# Fitting a minibinder to an ArsR family regulator

A surface that mixes oily and polar groups poses two chemical problems. A binder has to cover the oily parts closely, and it has to compensate the polar parts for the water it displaces. The target here, an ArsR family DNA-binding transcriptional regulator from Bacillota, offers such a surface, with phenylalanines and methionine among polar loops and charged side chains.

Target sequence: MKKSIDIRISAPMEFLNSLFALGTDKGFIEMIRAFDLEPNAKITGMLQEMKKTLSHYIQQELTYFFDSSGLGFILYKYIVHNPTLDKVNEIIDQVQQDTADEFVFKIIESVCKNTLPERGTPAYKAFKGKQLKLLQLIQDTKFQDENRKSRVIEAVENPEEIKQRFTLLLNRLNTVAFTPFEDEIIKNIETEKPRYDAMLKDNPDLFISQYLNIDSLKDHPPGYVLHLSFFKYVSCHAYSSYQENVRDWFVLGIYSELLFNDSAIAERQAHFFKVLSDVNRIAIIRLLSERPWFGQELAEALNISPPTVSYHIGFLQQIGVVSFTRTENRFYYELDRDKLLRPLDDFLKSF

Starting design, a helical minibinder of 82 residues: NSHIRFSLRYARKLLDRLENPGGLTNIEISVKIWLLKRQLDFLERKLSKSDPNLPEVKDWRRRFEEIERKYGGLDAEFEFSR

Predicted structure:
């Protein structure tokens, strides 16, 4: 059966990724440097500004739920099972609408899946809302992380408290940390999206094997969503819906290409310069350096057809130099100066 | 092809570094384990059964598994949410 991957930008999934980036006990910047990479100034500056908005109490709660032992990962279930909800506050409302027992049972389904009876059986259903049974199930489950086990126990013993603390944290982080930067985050992803669209189109088997690290897509009739992520940076993750009528998800960092390509650095440099080596594309870059332009304005200014502008813009988008923005039923193009200037600077510094 | 050649070179480099990890932090070890696993997974998928490199890649897999046992608690930490 032929399967499809739908590359999308999900604000709720990116919100979740931002919480992991802010809450990591390993340090987000230190992890990128462990890949022998320097994080770009956009992400380091943004994380600093996000952290400045948070009280000490909120930072402690962020660590509790979103460090390597935290249970905040469970938000993914609300996102994947509600794919038509595209706003963060709508997903938070889903968490709040669950009872505390439903919330905790979602956690148990994730962390004790290998110890639970078969899904849908009376034995499986007998655990829901039964504190003593859940505590015994946790005792019978092998945990590699004792801190995570301790937090699961805390959630089972204090379901209302943990759910309320989680909901409070999510609302606060959305309001003061994520929402102020959401447009900038989405713009950074949109700048990179055409490159990943092209990779998937041009060589889907290589994309699946190398970027998603799987042999093939499983037969899953609803198909797959791939969320491109700014905060995942170079890493990836897969989320199963465990439902035949709901799409499964991948999350892929927008800078993942950096992991796979010593010779692709040279090939990217060569392609970058090849794209820049056209008279019309140089003229487009010069006009966009002054202000954003609508495509018809570019066509008129350059005395070329609108389809010819779109053709050239496609190459500039593929290398990330031009981004595409919709406003008031119109589309305009904008220069990403960092995406233009950084590769030139990097090339010059290599001498 | 060029992707296979890159992965062969990179997997060897990562494996050699992990077998001599002096000076690496736990985060750096965790990242290199993750990267090496991905390179080995890719190579094992893409090399034909008759490829002359396949025996060496299988040897690298065995050596990787020993490293993974030694550092086993570290793999999940760099992925932010596992």
């Amino acid at each position: 059966m032929k399967k499809s991957i739908d590359i999308r930008i999900s604000a709720p999934m990116e919100f979740l990724n931002s919480l992991f980036a802010l809450g990591t006990d390993k340090g987000f910047i230190e992890m990128i440097r462990a890949f022998d990479l320097e994080p770009n100034a956009k992400i380091t500056g943004m994380l600093q500004e996000m952290k400045k908005t948070l009280s000490h109490y909120i930072q402690q709660e962020l660590t509790y739920f979103f460090d390597s032992s935290g249970l905040g990962f469970i938000l993914y279930k609300y996102i994947v099972h509600n794919p038509t909800l595209d706003k963060v506050n709508e997903i938070i409302d889903q968490v709040q609408q669950d009872t505390a027992d439903e919330f905790v049972f979602k956690i148990i389904e994730s962390v004790c899946k290998n110890t639970l009876p078969e899904r849908g059986t009376p034995a499986y259903k007998a655990f829901k809302g039964k504190q003593l049974k859940l505590l015994q199930l946790i005792q019978d489950t092998k945990f590699q992380d004792e801190n995570r086990k301790s937090r699961v126990i805390e959630a089972v013993e204090n379901p209302e408290e943990i759910k309320q603390r989680f909901t409070l944290l999510l609302n606060r982080l959305n309001t003061v940390a994520f929402t102020p930067f959401e447009d900038e985050i989405i713009k950074n992803i949109e700048t990179e999206k055409p490159r990943y669209d092209a990779m998937l189109k041009d060589n889907p088997d290589l994309f699946i094997s190398q970027y998603l690290n799987i042999d093939s897509l499983k037969d899953h009739p609803p198909g797959y969503v791939l969320h491109l992520s700014f905060f995942k940076y170079v890493s990836c993750h897969a989320y199963s819906s465990y439902q035949e009528n709901v799409r499964d998800w991948f999350v892929l960092g927008i800078y993942s290409e950096l992991l796979f390509n010593d010779s692709a650095i040279a090939e990217r440099q060569a392609h970058f310069f090849k794209v820049l080596s056209d008279v019309n594309r140089i003229a487009i870059i010069r006009l966009l350096s002054e202000r954003p332009w609508f495509g018809q304005e570019l066509a008129e200014a350059l005395n070329i057809s609108p389809p010819t502008v779109s053709y050239h813009i496609g190459f500039l988008q593929q290398i990330g130099v031009v981004s595409f923005t919709r406003t008031e039923n119109r589309f305009y193009y904008e220069l990403d100066r960092d995406k233009l200037l950084r590769p030139l600077d990097d090339f010059l510094k290599s001498f | 092809n060029s992707h296979i050649r890159f992965s062969l070179r990179y997997a060897r480099k990562l494996l050699d570094r992990l077998e001599n990890p002096g000076g690496l932090t736990n985060i750096e070890i965790s990242v290199k384990i993750w990267l090496l696993k991905r390179q080995l997974d890719f190579l094992e998928r893409k090399l034909s059964k008759s490829d002359p490199n396949l025996p060496e890649v299988k040897d690298w897999r065995r050596r990787f598994e020993e490293i993974e046992r030694k550092y086993g608690g570290l793999d999940a930490e760099f992925e932010f949410s596992r």

All structures here are computer models, and the effects on binding are predicted from them rather than measured. Each trial mutates the baseline, meaning the best binder design so far.

## Helix 2 and the flanking helices

Trial 1 changes F to L at position 6, R to L at 38, R to N at 45 and E to A at 79. Binder F6 rests on target F260, N261 and D262, and R38 hydrogen-bonds to the target backbone at Q210 and Y211. Binder R45 hydrogen-bonds to target S209 and N213 and pairs with D215, while E79 grazes target H237.

Predicted affinity goes sharply down, and the baseline stays. The variant cannot be placed reliably on the target. Losing both arginines' polar contacts is a plausible cause, though no mutation is isolated.

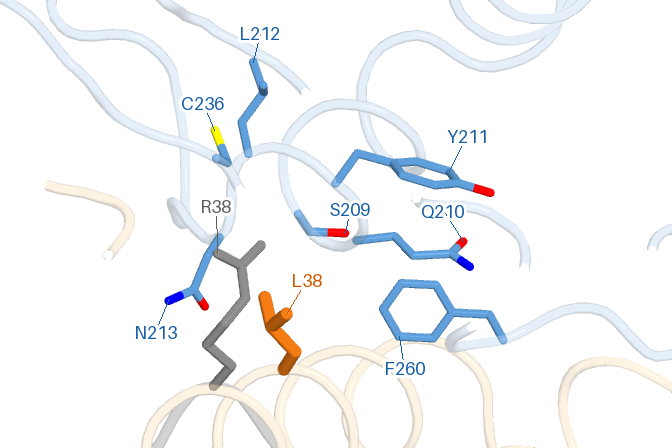
R to L at position 38, with the old side chain gray, the new one orange and target residues, including Q210, Y211 and N213, blue. These views use one predicted model apiece and draw its polar contacts as dashes; the discussion ignores those that don't recur across predictions.

Trial 2 changes I to L at position 27, which lies against target K26, E30 and M31.

Introducing leucine is predicted to raise binding, and it joins the baseline. It touches the same residues, so the contacts do not explain the gain. Leucine generally suits a helix better than β-branched isoleucine, which may contribute.

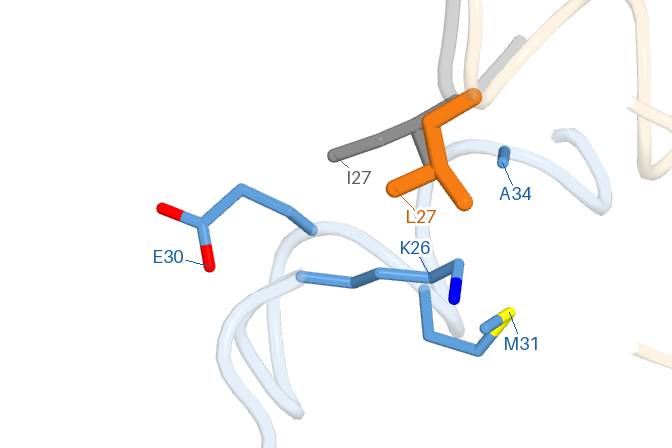
I to L at position 27, beside target K26, E30, M31 and A34.

Trial 3 changes F to L at position 42 and K to S at 46. Binder F42 covers target L206, S209 and Q210, while K46 just reaches target D205 and S209.

This pair makes a poorer predicted binder than the baseline and is dropped. Binder L42 no longer reaches target L206, and S46 has no lasting contact. The shorter side chains probably cover this stretch less well.

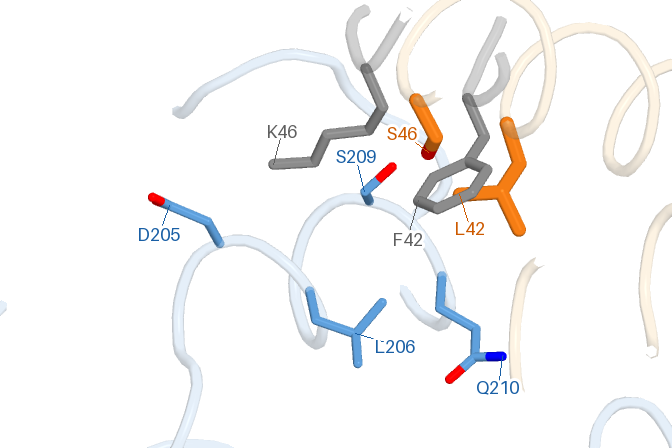
F to L at position 42 and K to S at 46, with target D205, L206, S209 and Q210.

Trial 4 changes only R to A at position 38. The arginine leans on target N213 and hydrogen-bonds to the target backbone at Q210 and Y211.

Once alanine is in the sequence, computed affinity is far lower, so arginine stays. No dependable binding geometry emerges. Alanine has neither arginine's reach nor its side-chain hydrogen-bond donors, which suggests that binder R38 anchors the helix here.

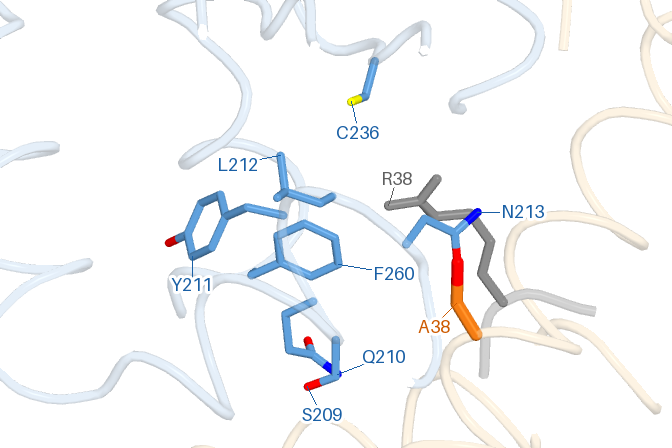
R to A at position 38, among target Q210, Y211, N213 and F260.

Trial 5 changes D to E at position 41 and F to V at 80. Binder D41 hydrogen-bonds to target N213, and F80, in helix 4, sits against target V111 and R148.

In this variant, modelled binding is weaker than in the baseline, which stands. Binder E41 keeps the hydrogen bond, but V80 only brushes target R148. Lost aromatic packing seems the likelier cause, although the longer acid may also cost something.

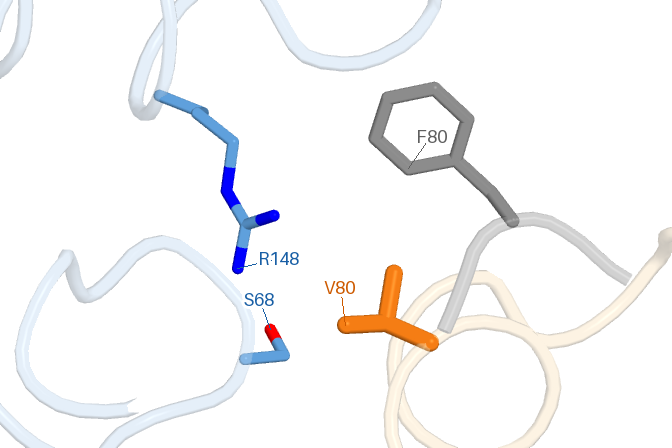
F to V at position 80 near target S68 and R148, with the old binder overlaid on the new pose.

Trial 6 changes F to Y at position 6, R to Y at 17, L to F at 27 and R to E at 82. Binder F6 contacts target L259, F260 and D262, and L27 contacts target K26, E30 and M31. Neither arginine has a steady partner.

Following these mutations, the binder is expected to hold far less tightly, and none is kept. Its placement is too uncertain to show why, though bulkier residues at positions 6 and 27 could crowd the interface.

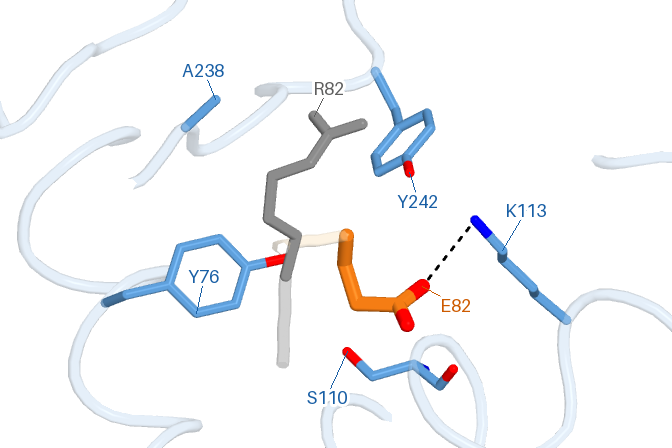
R to E at position 82, with target Y76, S110, K113, A238 and Y242.

Trial 7 changes Q to R at position 39 and F to M at 42. Binder Q39 skims target L259 and F260, and F42 lies on target L206, S209 and Q210.

The affinity prediction drops steeply, leaving the baseline in place. With no reliable model of the complex, the cause is open. A charge beside oily residues could hurt, as could losing the flat ring at position 42.

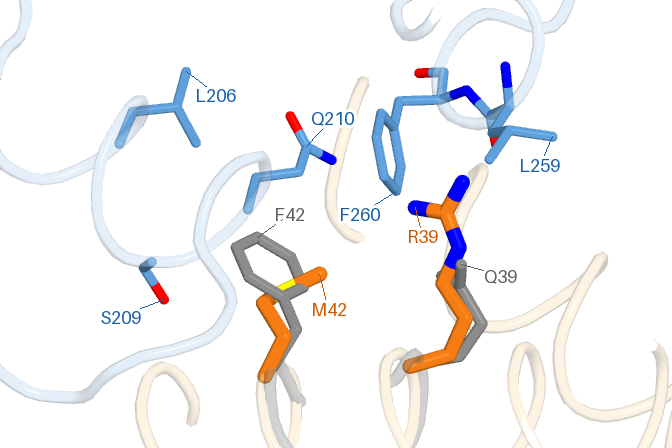
F to M at position 42 and Q to R at 39, overlaid on the earlier pose, with target L206, S209, Q210, L259 and F260.

## Around target F35 and L259

Trial 8 changes V to A at position 31 and K to R at 32. Binder V31 sits on target A34 and F35, while K32 hydrogen-bonds to the backbone of target A34 and forms a salt bridge with target D36.

Introducing the pair raises predicted binding, and both are carried forward. Those contacts persist, although binder R32 now lies near the like-charged target R342. Alanine may let the helix settle more comfortably, or arginine may bond with better geometry, but the trial cannot separate them.

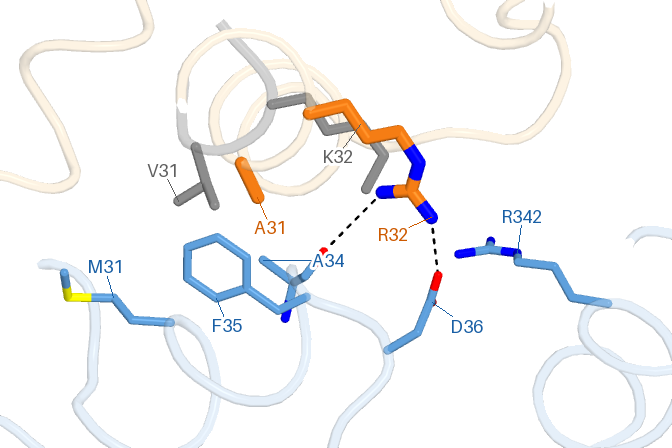
V to A at position 31 and K to R at 32, with target A34, F35, D36 and R342.

Trial 9 changes Y to Q at position 10, in helix 1, where tyrosine makes glancing contact with target L259.

Glutamine here gives a better predicted binder and enters the baseline. It has no steady target contact, so the benefit is probably indirect. Binder F6 gains packing against target F260, but binder L35 and R38 lose contacts, leaving the explanation uncertain.

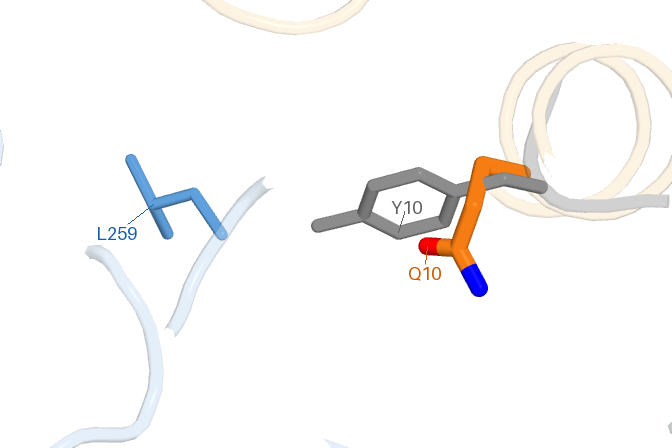
Y to Q at position 10, near target L259.

## Helix 4 and the binder's C terminus

Trial 10 changes R to M at position 82. The arginine now lies against target F73 and the similarly positive target R148.

Once methionine is in place, predicted affinity is about unchanged, so the baseline keeps arginine. Binder M82 meets target F35 and S235 and makes a backbone hydrogen bond to target K232. It may simply trade one set of contacts for another of similar worth.

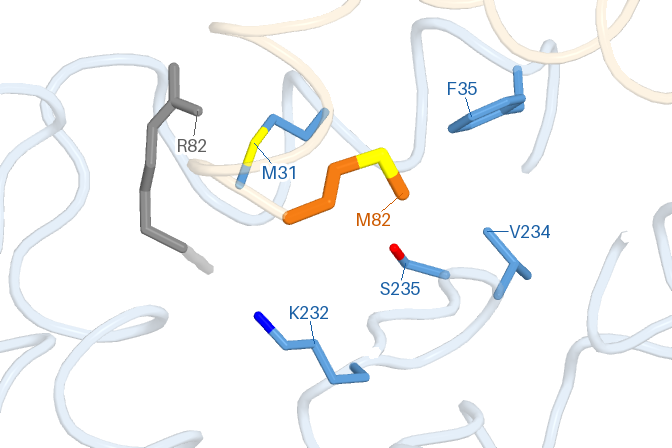
R to M at position 82 near target M31, F35, K232 and S235, with the old binder overlaid on the new pose.

Trial 11 combines E to F at position 77 with R to M at 82. Binder E77 hardly reaches target K26, and R82 contacts target F73 and R148.

In the double variant, modelled binding is about as strong as in the baseline, which is retained. Binder F77 spreads over target T24, G27, F28 and M31, and M82 meets target M31, F35 and S235. Oily side chains match this patch chemically, yet the added contacts bring no clear gain.

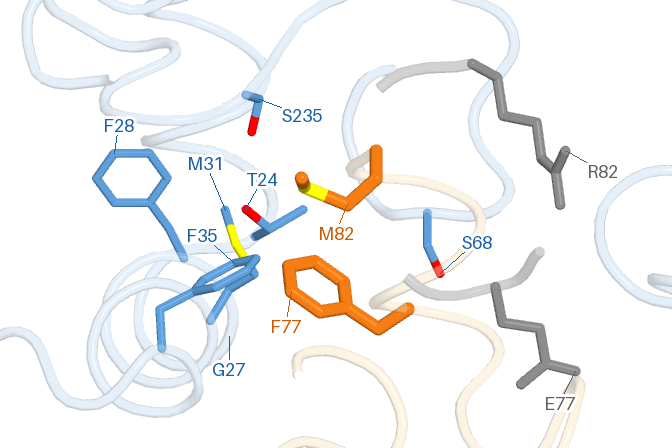
E to F at position 77 and R to M at 82 near target T24, F28, M31 and F35, with the old binder overlaid on the new pose.

## The hydrophobic centre and its charged rim

Trial 12 changes E to K at position 28 and L to M at 35. Binder E28 touches target A34 and forms a salt bridge with target R342, close to target D338. Binder L35 nestles against target L259 and F260.

Following both mutations, the design is predicted to bind far less tightly and is set aside. Binder K28 faces the positive target K339 and R342, while M35 contacts target F35 instead of leucine's partners. Repulsion in place of a salt bridge probably hurts, and the altered packing may too.

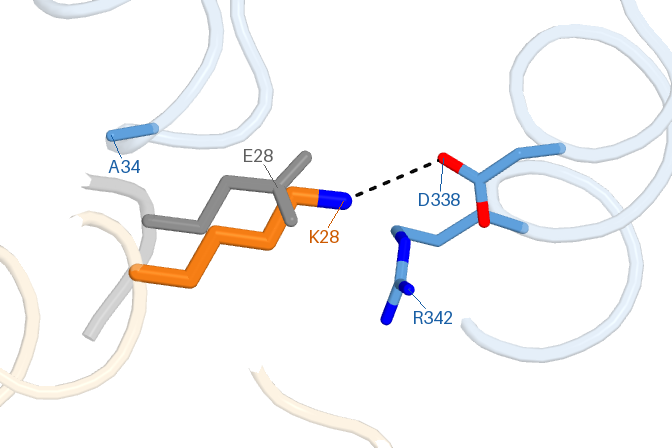
E to K at position 28, with target A34, D338 and R342.

Trial 13 changes L to W at position 35, replacing the leucine that contacts target L259 and F260.

Predicted affinity goes down, so leucine remains. Tryptophan touches target F35 and L259, the binder shifts, and its E28 loses the salt bridge to target R342. The ring is probably too bulky. Like methionine, it also gives up contact with target F260.

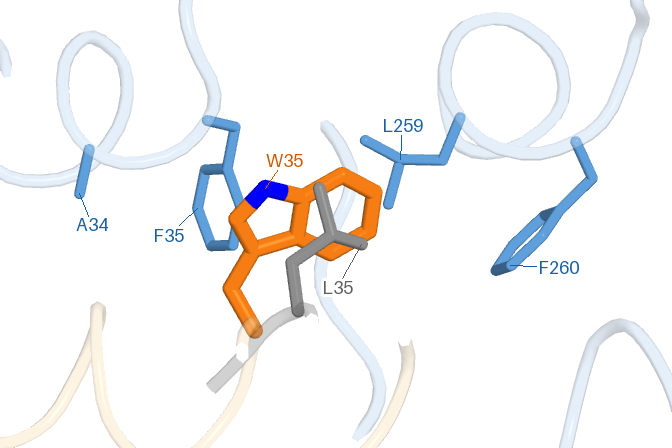
L to W at position 35, among target A34, F35, L259 and F260.

Trial 14 changes A to E at position 31, R to K at 32, R to Q at 61 and F to R at 80. Binder A31 rests on target A34 and F35, R32 bonds to target A34 and D36, and F80 touches target K232. Binder R61, in helix 3, has no steady target partner.

Introducing these mutations is expected to lower binding greatly, and all are discarded. No trustworthy pose results. Forcing a charge against target F35 from position 31 is one possible cause, and losing the ring at position 80 is another.

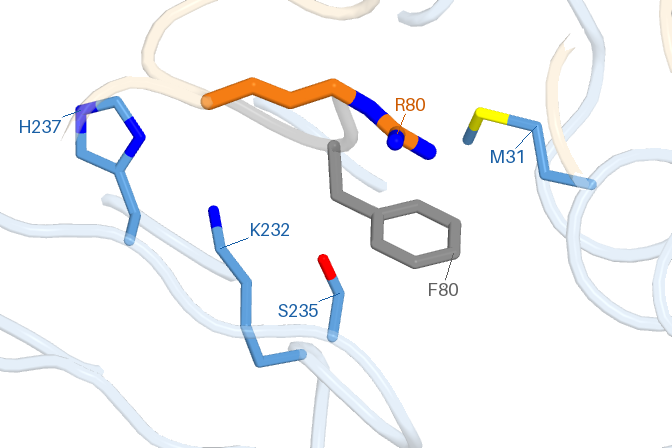
F to R at position 80, overlaid on the earlier pose, with target M31, K232, S235 and H237.

## The contacts of helices 1 and 4

Trial 15 changes F to M at position 6, L to I at 24, D to S at 41 and S to L at 81. Binder F6 lies on target F260, D262 and I265, and D41 hydrogen-bonds to target N213. Binder L24, in a loop, grazes target R342, and S81 grazes target H237 and Y239.

The set makes a far poorer predicted binder and is not adopted. Binder L81 gains packing against target F20, H237 and Y239, but M6 loses target F260, S41 loses the hydrogen bond, and I24 has no lasting contact. The losses plausibly outweigh the gain.

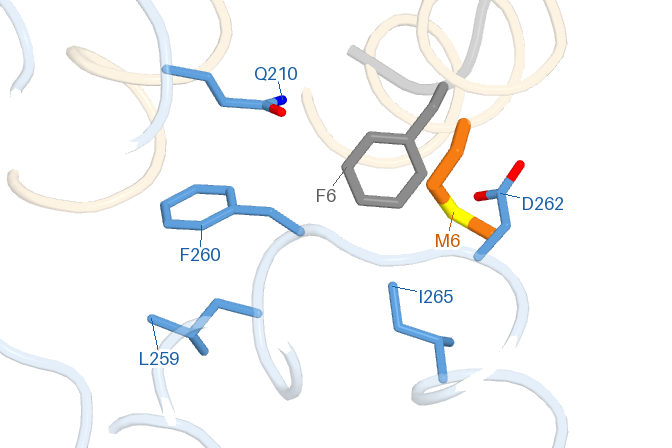
F to M at position 6, with target L259, F260, D262 and I265.

Trial 16 changes S to A at position 2 and K to I at 13. Binder S2 has no steady target contact, and K13 lightly touches target D346.

Once both are in the sequence, computed affinity is much the same, and the baseline stays. Binder A2 remains unengaged, while I13 lies against target D346 and S350. These polar neighbours may offer an oily side chain little reward.

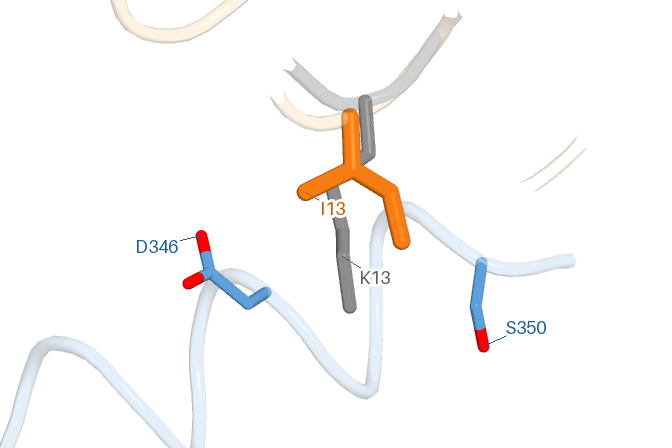
K to I at position 13, beside target D346 and S350.

Trial 17 changes R to N at position 17, E to F at 77, S to I at 81 and R to M at 82. Binder R17 is near the positive target R342, and R82 contacts target F73 and R148. Binder E77 brushes target K26, and S81 brushes target H237 and Y239.

In this variant, predicted binding is stronger, and it becomes the baseline. Binder F77 contacts target T24, G27 and S68, and M82 contacts target M31, F35 and S235. Binder I81 covers target T24, F28 and M31 and makes a backbone hydrogen bond to target K232. In helix 1, binder N17 just touches target D346, and D16 gains a salt bridge to target K349. Since the mutations at 77 and 82 only matched the baseline in trial 11, the gain probably needs the packing of I81, relief of repulsion at position 17, or both.

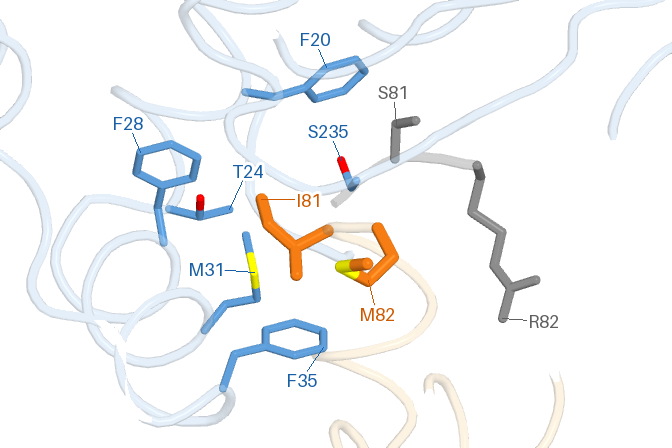
S to I at position 81 and R to M at 82 near target T24, F28, M31, F35 and S235, with the old binder overlaid on the new pose.

## The whole interface

The trial 17 design is the best overall, with a confidently modelled interface and far better predicted binding than the start. It carries the new residues Q10, N17, L27, A31, R32, F77, I81 and M82.

Final sequence: NSHIRFSLRQARKLLDNLENPGGLTNLEISARIWLLKRQLDFLERKLSKSDPNLPEVKDWRRRFEEIERKYGGLDAFFEFIM

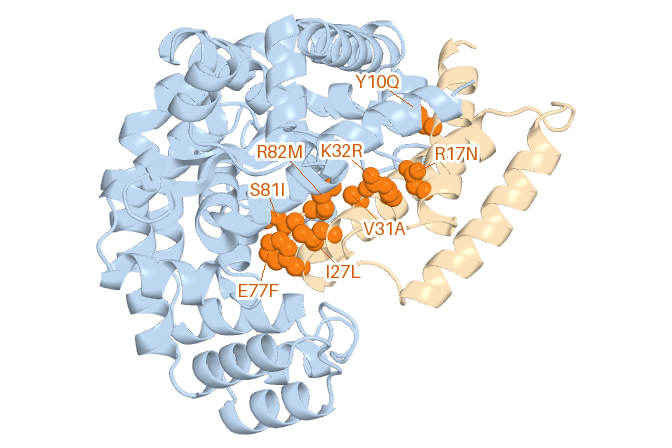
The final complex, with the target pale blue, the binder pale orange and side chains that differ from the start as orange spheres.

The predictions favor a closely fitted helix 2, with leucine at binder position 27, a small residue at 31, and W34 and L35 against target F35 and F260. They favor keeping phenylalanine at positions 6 and 42, against target F260 and L206 respectively, although these positions were only changed alongside others. In the best model, binder F77, F78, F80, I81 and M82 also cover the target patch around T24, F28, M31 and F35.

Among polar residues, the clearest predicted need is arginine at binder position 38, which joins binder D41 and R45 around target N213. At the rim, the favored design pairs an acid at position 28 with target R342 and arginine at 32 with target D36, and has neutral amides at 10 and 17.

The predictions argue against trimming binder R38 or placing tryptophan at 35. Less certainly, because the mutations came in groups, they also disfavor a positive charge at 28, a charged residue at 31 or 39, and removing the rings at 6, 42 or 80.